# Side-chain swaps in a nanobody against a restriction endonuclease subunit

Target, a bacterial restriction endonuclease subunit S: GEIGELTSSKRIYLSDYVDDGIPFYRGKEISELKQKIQPKDILYISSQLYNEYKIRYGVPEINDILITAVGTLGNILVIKNKEPFYFKDGNLIWFKNIIFDSNFVAYLLEINKKGIELSAIGSSQKALTMVELKKLSFQFPSIAEQNKIASFLLLVDER

Starting nanobody, numbered sequentially like the target: EVQLVESGGGLVQPGGSLRLSCAASGRTSGTIAVGWYRQAPGKGRELVAGIIVIGDRIGYADSVKGRFTISRDNAKNTLYLQMNSLRPEDTAVYYCAFIKLGRSGGSFTLDDYWGQGTLVTVSS

Folding the sequences together gives this model.
């Protein structure tokens, strides 16, 4: 079965931006966060809009993965803090409801990233597509294989 | 393709300490988890300390928390278990285990490797 859900955010329009509020990240900010660089000059949306989208569509949560969908190398970020944010559609792919360890899922995506680049449409377009990411999700270990590390995963969980 | 050799077991009095070593050789690239299991006579094998390599996450069984410390020396390809404040119930054969990422039939596999074990006896 699928190890999680690959989707995107809902579109935010220019008129929805506010001077201060919930951070709204683009691919640039996600790449900076992956590199542990604090983003500057970020965009914001209102808390009211964020909460509406949270209820209607869901928002990024701890252990979800964000993947930059353009560029030579897709940046793969595992969300590890609780601070609320939303993000731009079109440039980011959202992997949520992951039923395995998210760090392992991100690792498996990283080691297959070169194959993704070579299979990009037109060779001159180096972008991750939803189709290519779904192909990789079917390469994840079976439940029987996952059971081999289940004890490790339980051991490292804080209760 | 990975060979593991444990050492450092022996006889020790309650309250004492031992340090176990697990020397890894061969193809250790792709290792995603390493840990120490123990098996007391007549009982099943249990994981007592483990490291998930990605994210460097460490965990311990409740029965050994605060007494045992797992660590790695990547330059020497060696896994350690420092065991302090030992109790008679810690008596067991201790095994190190490595789990590597592999492939079979187009899917990832998780291949486990085990050493021969080292006996720890805690008795007065």
């Amino acid at each position: 079965g699928e190890i999680g859900e690959l989707t995107s955010s809902k579109r935010i329009y220019l008129s929805d931006y506010v001077d201060d509020g919930i951070p709204f990240y683009r691919g640039k900010e996600i790449s900076e966060l992956k590199q542990k660089i604090q983003p500057k000059d970020i965009l914001y949306i209102s808390s009211q809009l964020y909460n509406e989208y949270k209820i209607r569509y869901g928002v990024p949560e701890i252990n979800d993965i964000l993947i930059t969908a353009v560029g030579t190398l897709g940046n793969i970020l595992v969300i590890k803090n609780k601070e609320p944010f939303y993000f731009k559609d079109g440039n980011l792919i959202w992997f949520k409801n992951i039923i395995f360890d998210s760090n392992f899922v991100a690792y498996l995506l990283e080691i297959n990233k070169k194959g993704i680049e070579l299979s990009a449409i037109g060779s001159s377009q180096k972008a991750l597509t939803m189709v290519e990411l779904k192909k990789l999700s079917f390469q994840f270990p079976s439940i029987a294989e996952q059971n081999k590390i289940a004890s490790f995963l339980l051991l490292v969980d804080e209760r | 393709e990975v060979q593991l050799v444990e050492s450092g077991g022996g006889l020790v009095q309650p309250g004492g300490s031992l340090r176990l070593s697990c020397a890894a050789s061969g193809r250790t690239s792709g290792t995603i988890a390493v840990g120490w299991y123990r098996q007391a006579p007549g009982k099943g094998r249990e994981l007592v300390a483990g490291i998930i390599v990605i994210g460097d996450r460490i965990g311990y069984a409740d029965s050994v928390k605060g007494r045992f410390t797992i660590s790695r020396d990547n330059a020497k390809n060696t896994l350690y278990l420092q065991m302090n404040s030992l109790r008679p119930e810690d008596t067991a054969v201790y095994y190190c285990a490595f789990i590597k990422l592999g492939r079979s039939g187009g899917s990832f596999t998780l291949d486990d490797y085990w050493g021969q074990g080292t006996l720890v006896t805690v008795s007065s």

All structures and binding effects were computed with a model, and none was measured.

## CDR1 and the middle of CDR3

The predicted affinity conferred by I32T exceeded that of the starting design, and this variant became the current lead. In CDR1, I32 had rested against the target's F104 and I149, whereas the smaller threonine touched only F104. Binder L110 also exchanged its packing against target E145 for contact with F104, a hydrophobic pairing that may have contributed to the gain.

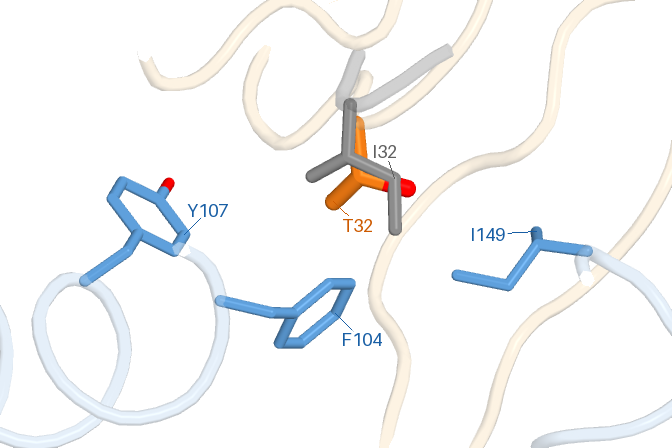
I32T near target F104, Y107 and I149, with the old side chain in gray, the new one in orange and target residues in blue. Only one of the repeated predictions is pictured each time, with dashes for its possible hydrogen bonds; the text follows the consensus of the predictions, so the two can differ.

When introduced into this binder, G102L impaired predicted binding and was dropped. Neither residue made lasting contact with the target from this CDR3 position. Binder S107 gained target Q139, but binder L110 lost target F104, so replacing the flexible glycine may have reshaped the loop.

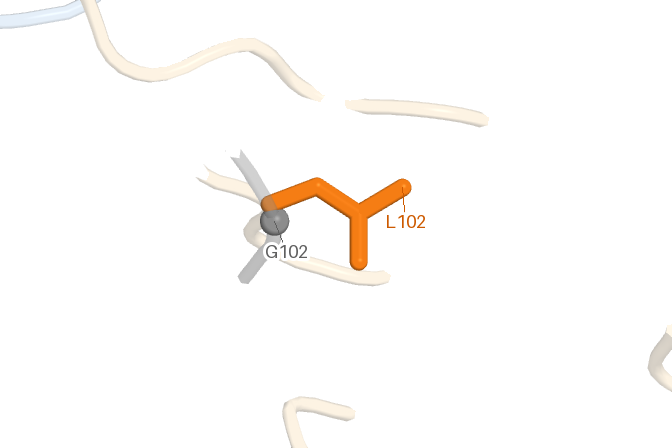
G102L, with no target residue near enough to be drawn.

## CDR2 and its CDR3 partners

Modelled binding strength for the I51F+I54P+T109R variant was roughly level with the current lead, which was retained. In CDR2, position 51 only grazed target F152 with either side chain, and proline preserved the contacts of I54 with target N103, F104 and Y107. In CDR3, T109 had lain against target E145, while arginine stood near the likewise positive K148. The swaps may have been individually neutral or may have offset one another.

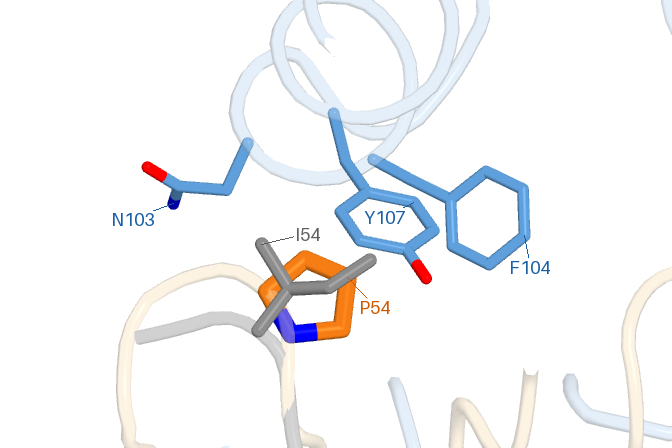
I54P beside target N103, F104 and Y107.

Introducing I52F+D111E brought a decline in predicted binding, and the pair was set aside. Binder I52 had contacted target F152, L153 and V156; phenylalanine gave up F152 but reached F104 and I149. In CDR3, D111 had been close to the similarly charged target E145, whereas glutamate had no stable partner. Binder K65 also gained a salt bridge to target E158. These apparently favorable changes did not explain the decline.

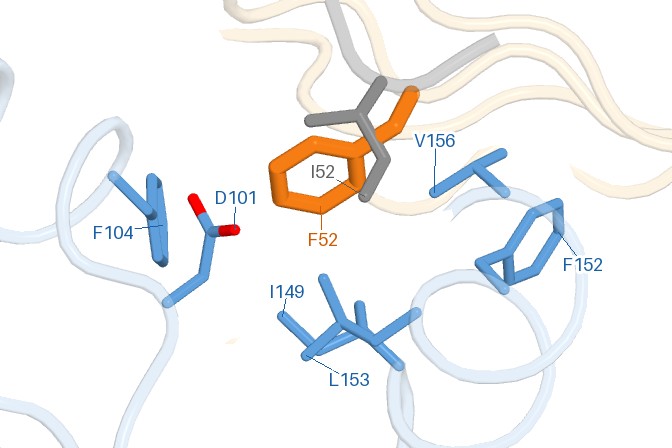
I52F among target F104, I149, F152, L153 and V156.

The computed affinity conferred by I52F+I54P+S104R exceeded that of the current lead, and all three swaps were carried forward. F52 again spanned target F104, I149, L153 and V156, a hydrophobic patch suited to an aromatic ring, while P54 kept the contacts of isoleucine. Position 104 in CDR3 had no consistent partner before or after. Binder T31 gained a backbone hydrogen bond to target Y107, and binder S107 met target Q139. No single swap could be credited, but F52 was evidently compatible with improvement in this company.

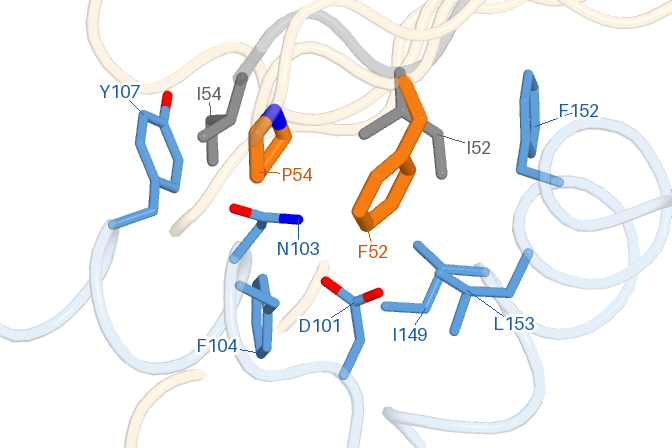
I52F and I54P against target N103, F104, Y107, I149, F152 and L153.

## The CDR3 edge and the hydrophobic patch

When introduced alone, T109R impaired predicted binding and was not kept. Threonine had packed against target E145, which arginine merely brushed despite its complementary charge. Binder L101 gained target I111, and binder D111 moved away from E145, but binder S107 and L110 lost target Q139 and P141, respectively. Arginine had now twice failed to form a salt bridge here, and in this background it probably unsettled the neighboring loop.

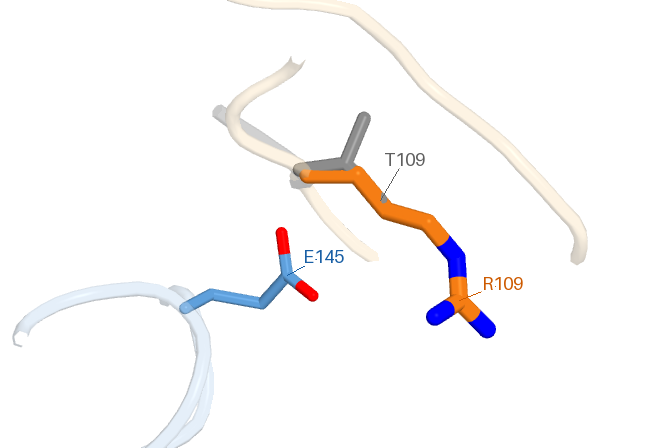
T109R beside target E145.

Predicted binding strength for the T32P+F52V variant was lower than for the current lead, which stayed in place. Proline added target Y107 and I149 to the F104 contact of threonine. Valine regained target F152 but no longer reached F104 or I149. The T31 hydrogen bond to target Y107 and the S107 contact with target Q139 also disappeared. Either poorer filling of the patch or a constrained CDR1 backbone could have been responsible.

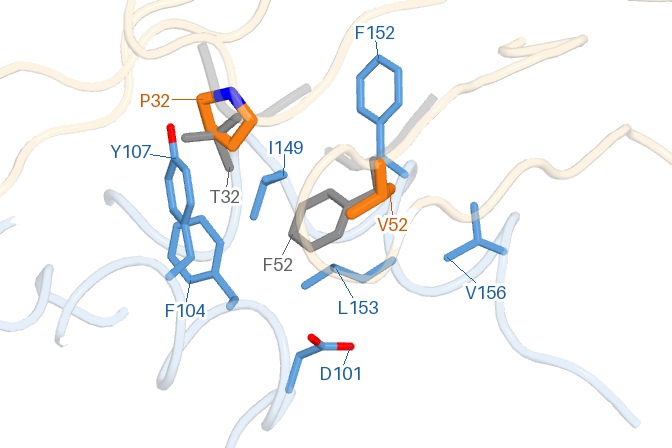
T32P and F52V near target F104, Y107, I149, F152, L153 and V156.

Introducing G55T+S107H produced a fall in modelled binding, so neither swap was adopted. Threonine pressed against target N103, which the CDR2 glycine had only skirted. Histidine replaced serine's packing on target Q139 with a hydrogen bond to the F138 backbone. Although binder R57 gained a salt bridge to target E158, P54 lost target N103 and F104, and T31 lost its hydrogen bond. The new polar contacts apparently did not compensate for the disturbance around P54.

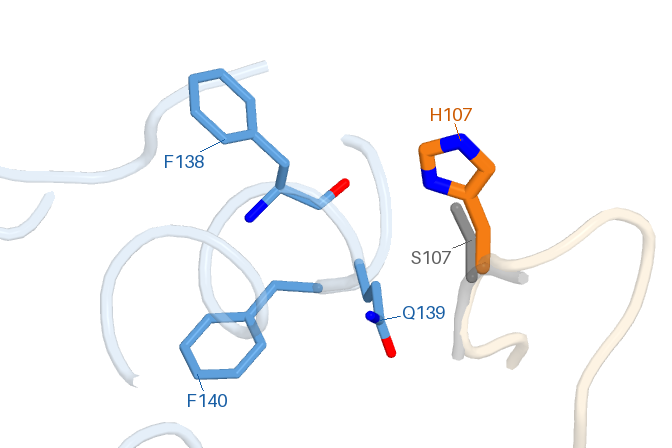
S107H beside target F138, Q139 and F140.

The predicted affinity conferred by V34D+F52D trailed far behind that of the current lead, and the variant was discarded. The model found no reliable bound arrangement, so new contacts could not be assigned. In CDR1, V34 had hardly touched target F152, while F52 had covered the hydrophobic patch. A carboxylate there would be costly to strip of water, and another at position 34 might have disturbed the nanobody's own core.

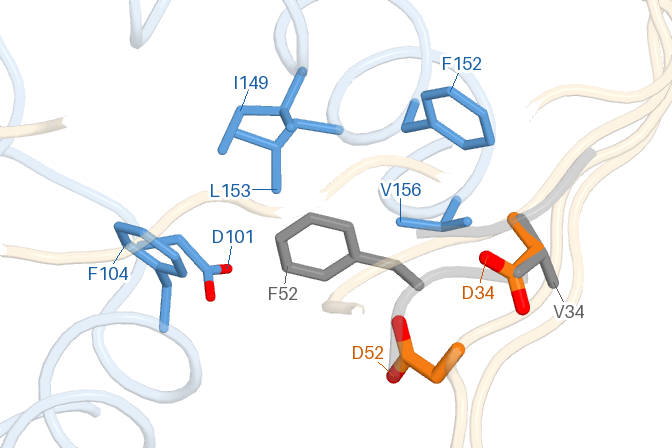
V34D and F52D overlaid on the current lead's pose, near target F104, I149, F152, L153 and V156.

When introduced together, G35F+F108L severely impaired predicted binding and were rejected. Again, the complex could not be modelled with confidence. Binder F108 had nestled among target L108, N112, L136, Q139 and P141, forming a backbone-to-backbone hydrogen bond with Q139. Leucine may have underfilled that site, or a ring replacing G35, at the end of CDR1, may have crowded the nearby target F152.

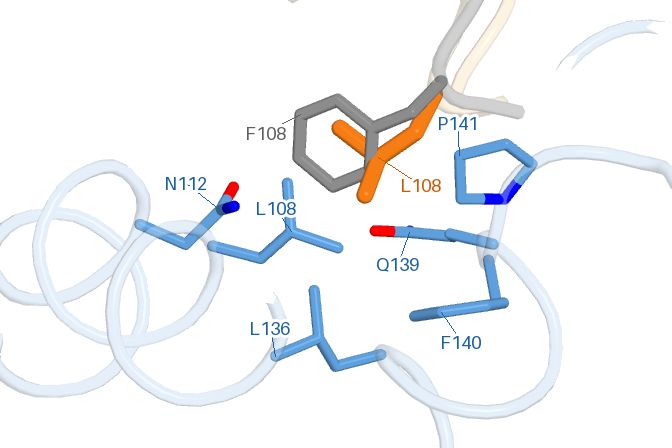
F108L overlaid on the current lead's pose, among target L108, N112, L136, Q139, F140 and P141.

## CDR1, the CDR2 turn and the flanks of the interface

Computed binding strength for the T32I+V34A variant was higher than for the current lead, which it replaced. The restored isoleucine touched target Y107 as well as F104, while alanine, like valine, scarcely met F152. Binder T31 lost its hydrogen bond, and T109 its packing on target E145. Because threonine had earlier been favored at position 32, either the preference had changed with the surrounding swaps or A34 helped indirectly.

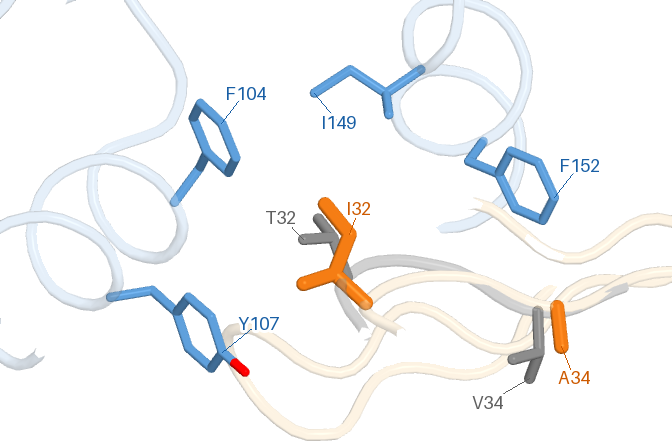
T32I and V34A near target F104, Y107, I149 and F152.

Introducing G55A led to a decline in predicted binding, and glycine was retained. The added methyl group packed against target N103, and binder R103 gained a hydrogen bond to target Q139. However, binder R57 lost both its contact with N103 and its salt bridge to target D101, and binder L101 lost target Y107. Even a minimal side chain thus seemed to displace useful neighbors, perhaps because the turn needed a conformation accessible to glycine.

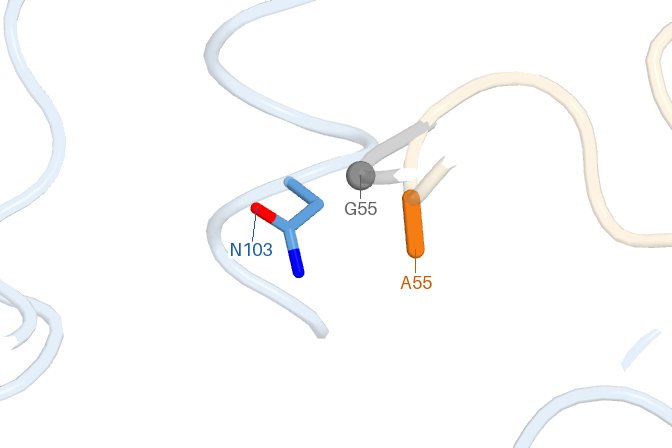
G55A beside target N103.

The modelled affinity conferred by I51V+G55F+S107D fell short of that of the current lead, which was unchanged. Position 51 remained marginal to target F152. F55 reached target N103, F104 and L153, while aspartate weakened the contact of position 107 with target Q139. Despite gains elsewhere, binder I32 lost target Y107, P54 lost N103, and R57 lost its salt bridge to D101. As with threonine and alanine, new packing at position 55 coincided with losses beside it, although the other swaps may have contributed.

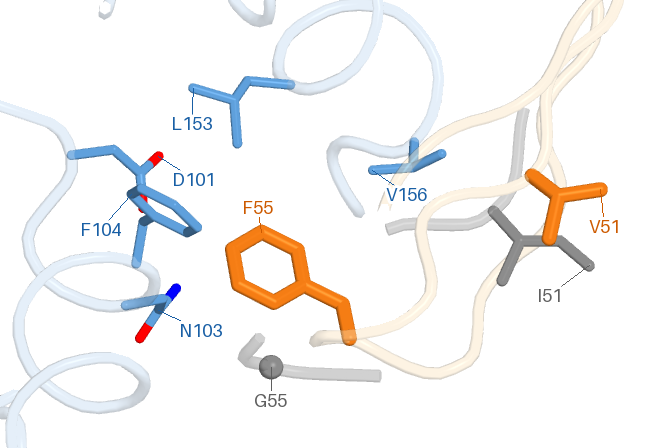
I51V and G55F near target D101, N103, F104, L153 and V156.

When introduced into this binder, A33L+P54L greatly impaired predicted binding and were not carried forward. In CDR1, leucine added target I149 to the F152 contact of alanine. L54 left target N103 and F104 for E110, I111 and K114, keeping Y107 and forming a backbone hydrogen bond to it. Binder F52 lost target I149, and L110 lost P141, suggesting a shifted binding pose. Since the similarly sized isoleucine had been tolerated at position 54, crowding by L33 was a plausible, though unisolated, cause.

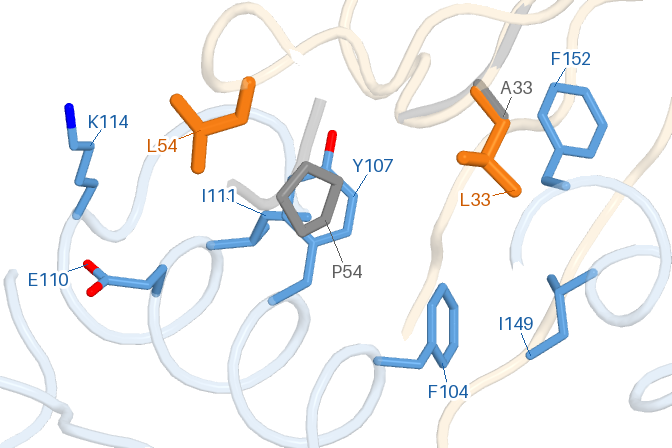
A33L and P54L, with the previous binder overlaid on the new pose, near target F104, Y107, E110, I111, K114, I149 and F152.

Predicted binding strength for the G50R+T109I+L110I variant was far lower than for the current lead, and it was abandoned. No dependable pose emerged. In CDR2, G50 had lain just off target F152, L155 and V156, a nonpolar surface ill suited to arginine, while T109 had only grazed E145. Binder L110 had contacted target F104, P141, E145 and I149, with backbone hydrogen bonds to E145 and K148. Two adjacent beta-branched isoleucines might have distorted this segment, but their effects could not be separated from that of R50.

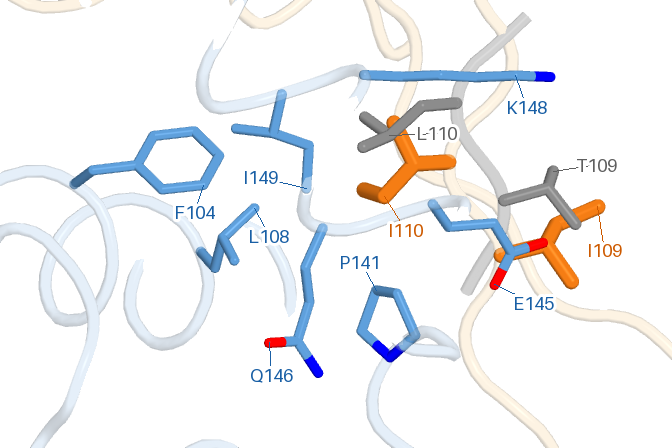
T109I and L110I near target F104, P141, E145, K148 and I149.

## What the target wants from a binder

The best design was the T32I+V34A variant, which differed from the start by V34A+I52F+I54P+S104R and had far stronger predicted binding.

Its sequence was: EVQLVESGGGLVQPGGSLRLSCAASGRTSGTIAAGWYRQAPGKGRELVAGIFVPGDRIGYADSVKGRFTISRDNAKNTLYLQMNSLRPEDTAVYYCAFIKLGRRGGSFTLDDYWGQGTLVTVSS

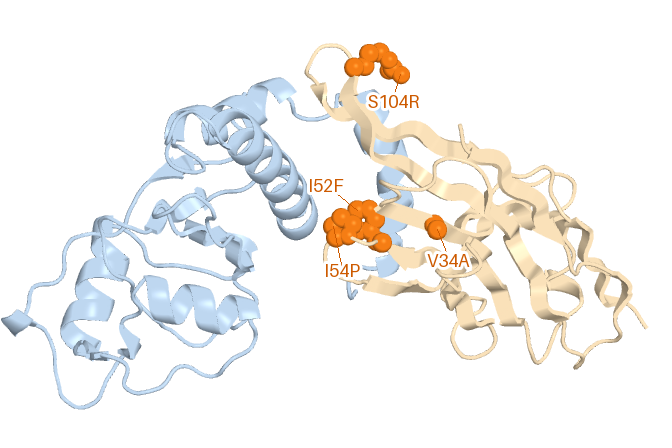
The final complex, with the target in pale blue, the binder in pale orange and side chains differing from the start as orange spheres.

The predictions favored hydrophobic coverage of the target's helical face. In the best design, binder F52 spanned target F104, I149, L153 and V156, while I32 and P54 met F104 and Y107. Binder A33, I99 and the framework residues Y37 and L47 surrounded target F152. In CDR3, aromatic F108 and aliphatic L110 combined packing with backbone hydrogen bonds to target Q139, E145 and K148. At the rim, binder R57 paired with target D101 and D157, and binder D112 with target K148. Several of these residues were never varied, so their roles rested on the modelled contacts alone.

The predictions also favored keeping glycine at binder positions 55 and 102, and threonine over arginine at 109. On the weaker evidence of combined swaps, they favored small residues at 33, 35 and 50, and avoiding charge at 34 and 52 or replacement of F108 and L110. Added contacts often came with weaker predicted binding when existing ones were displaced.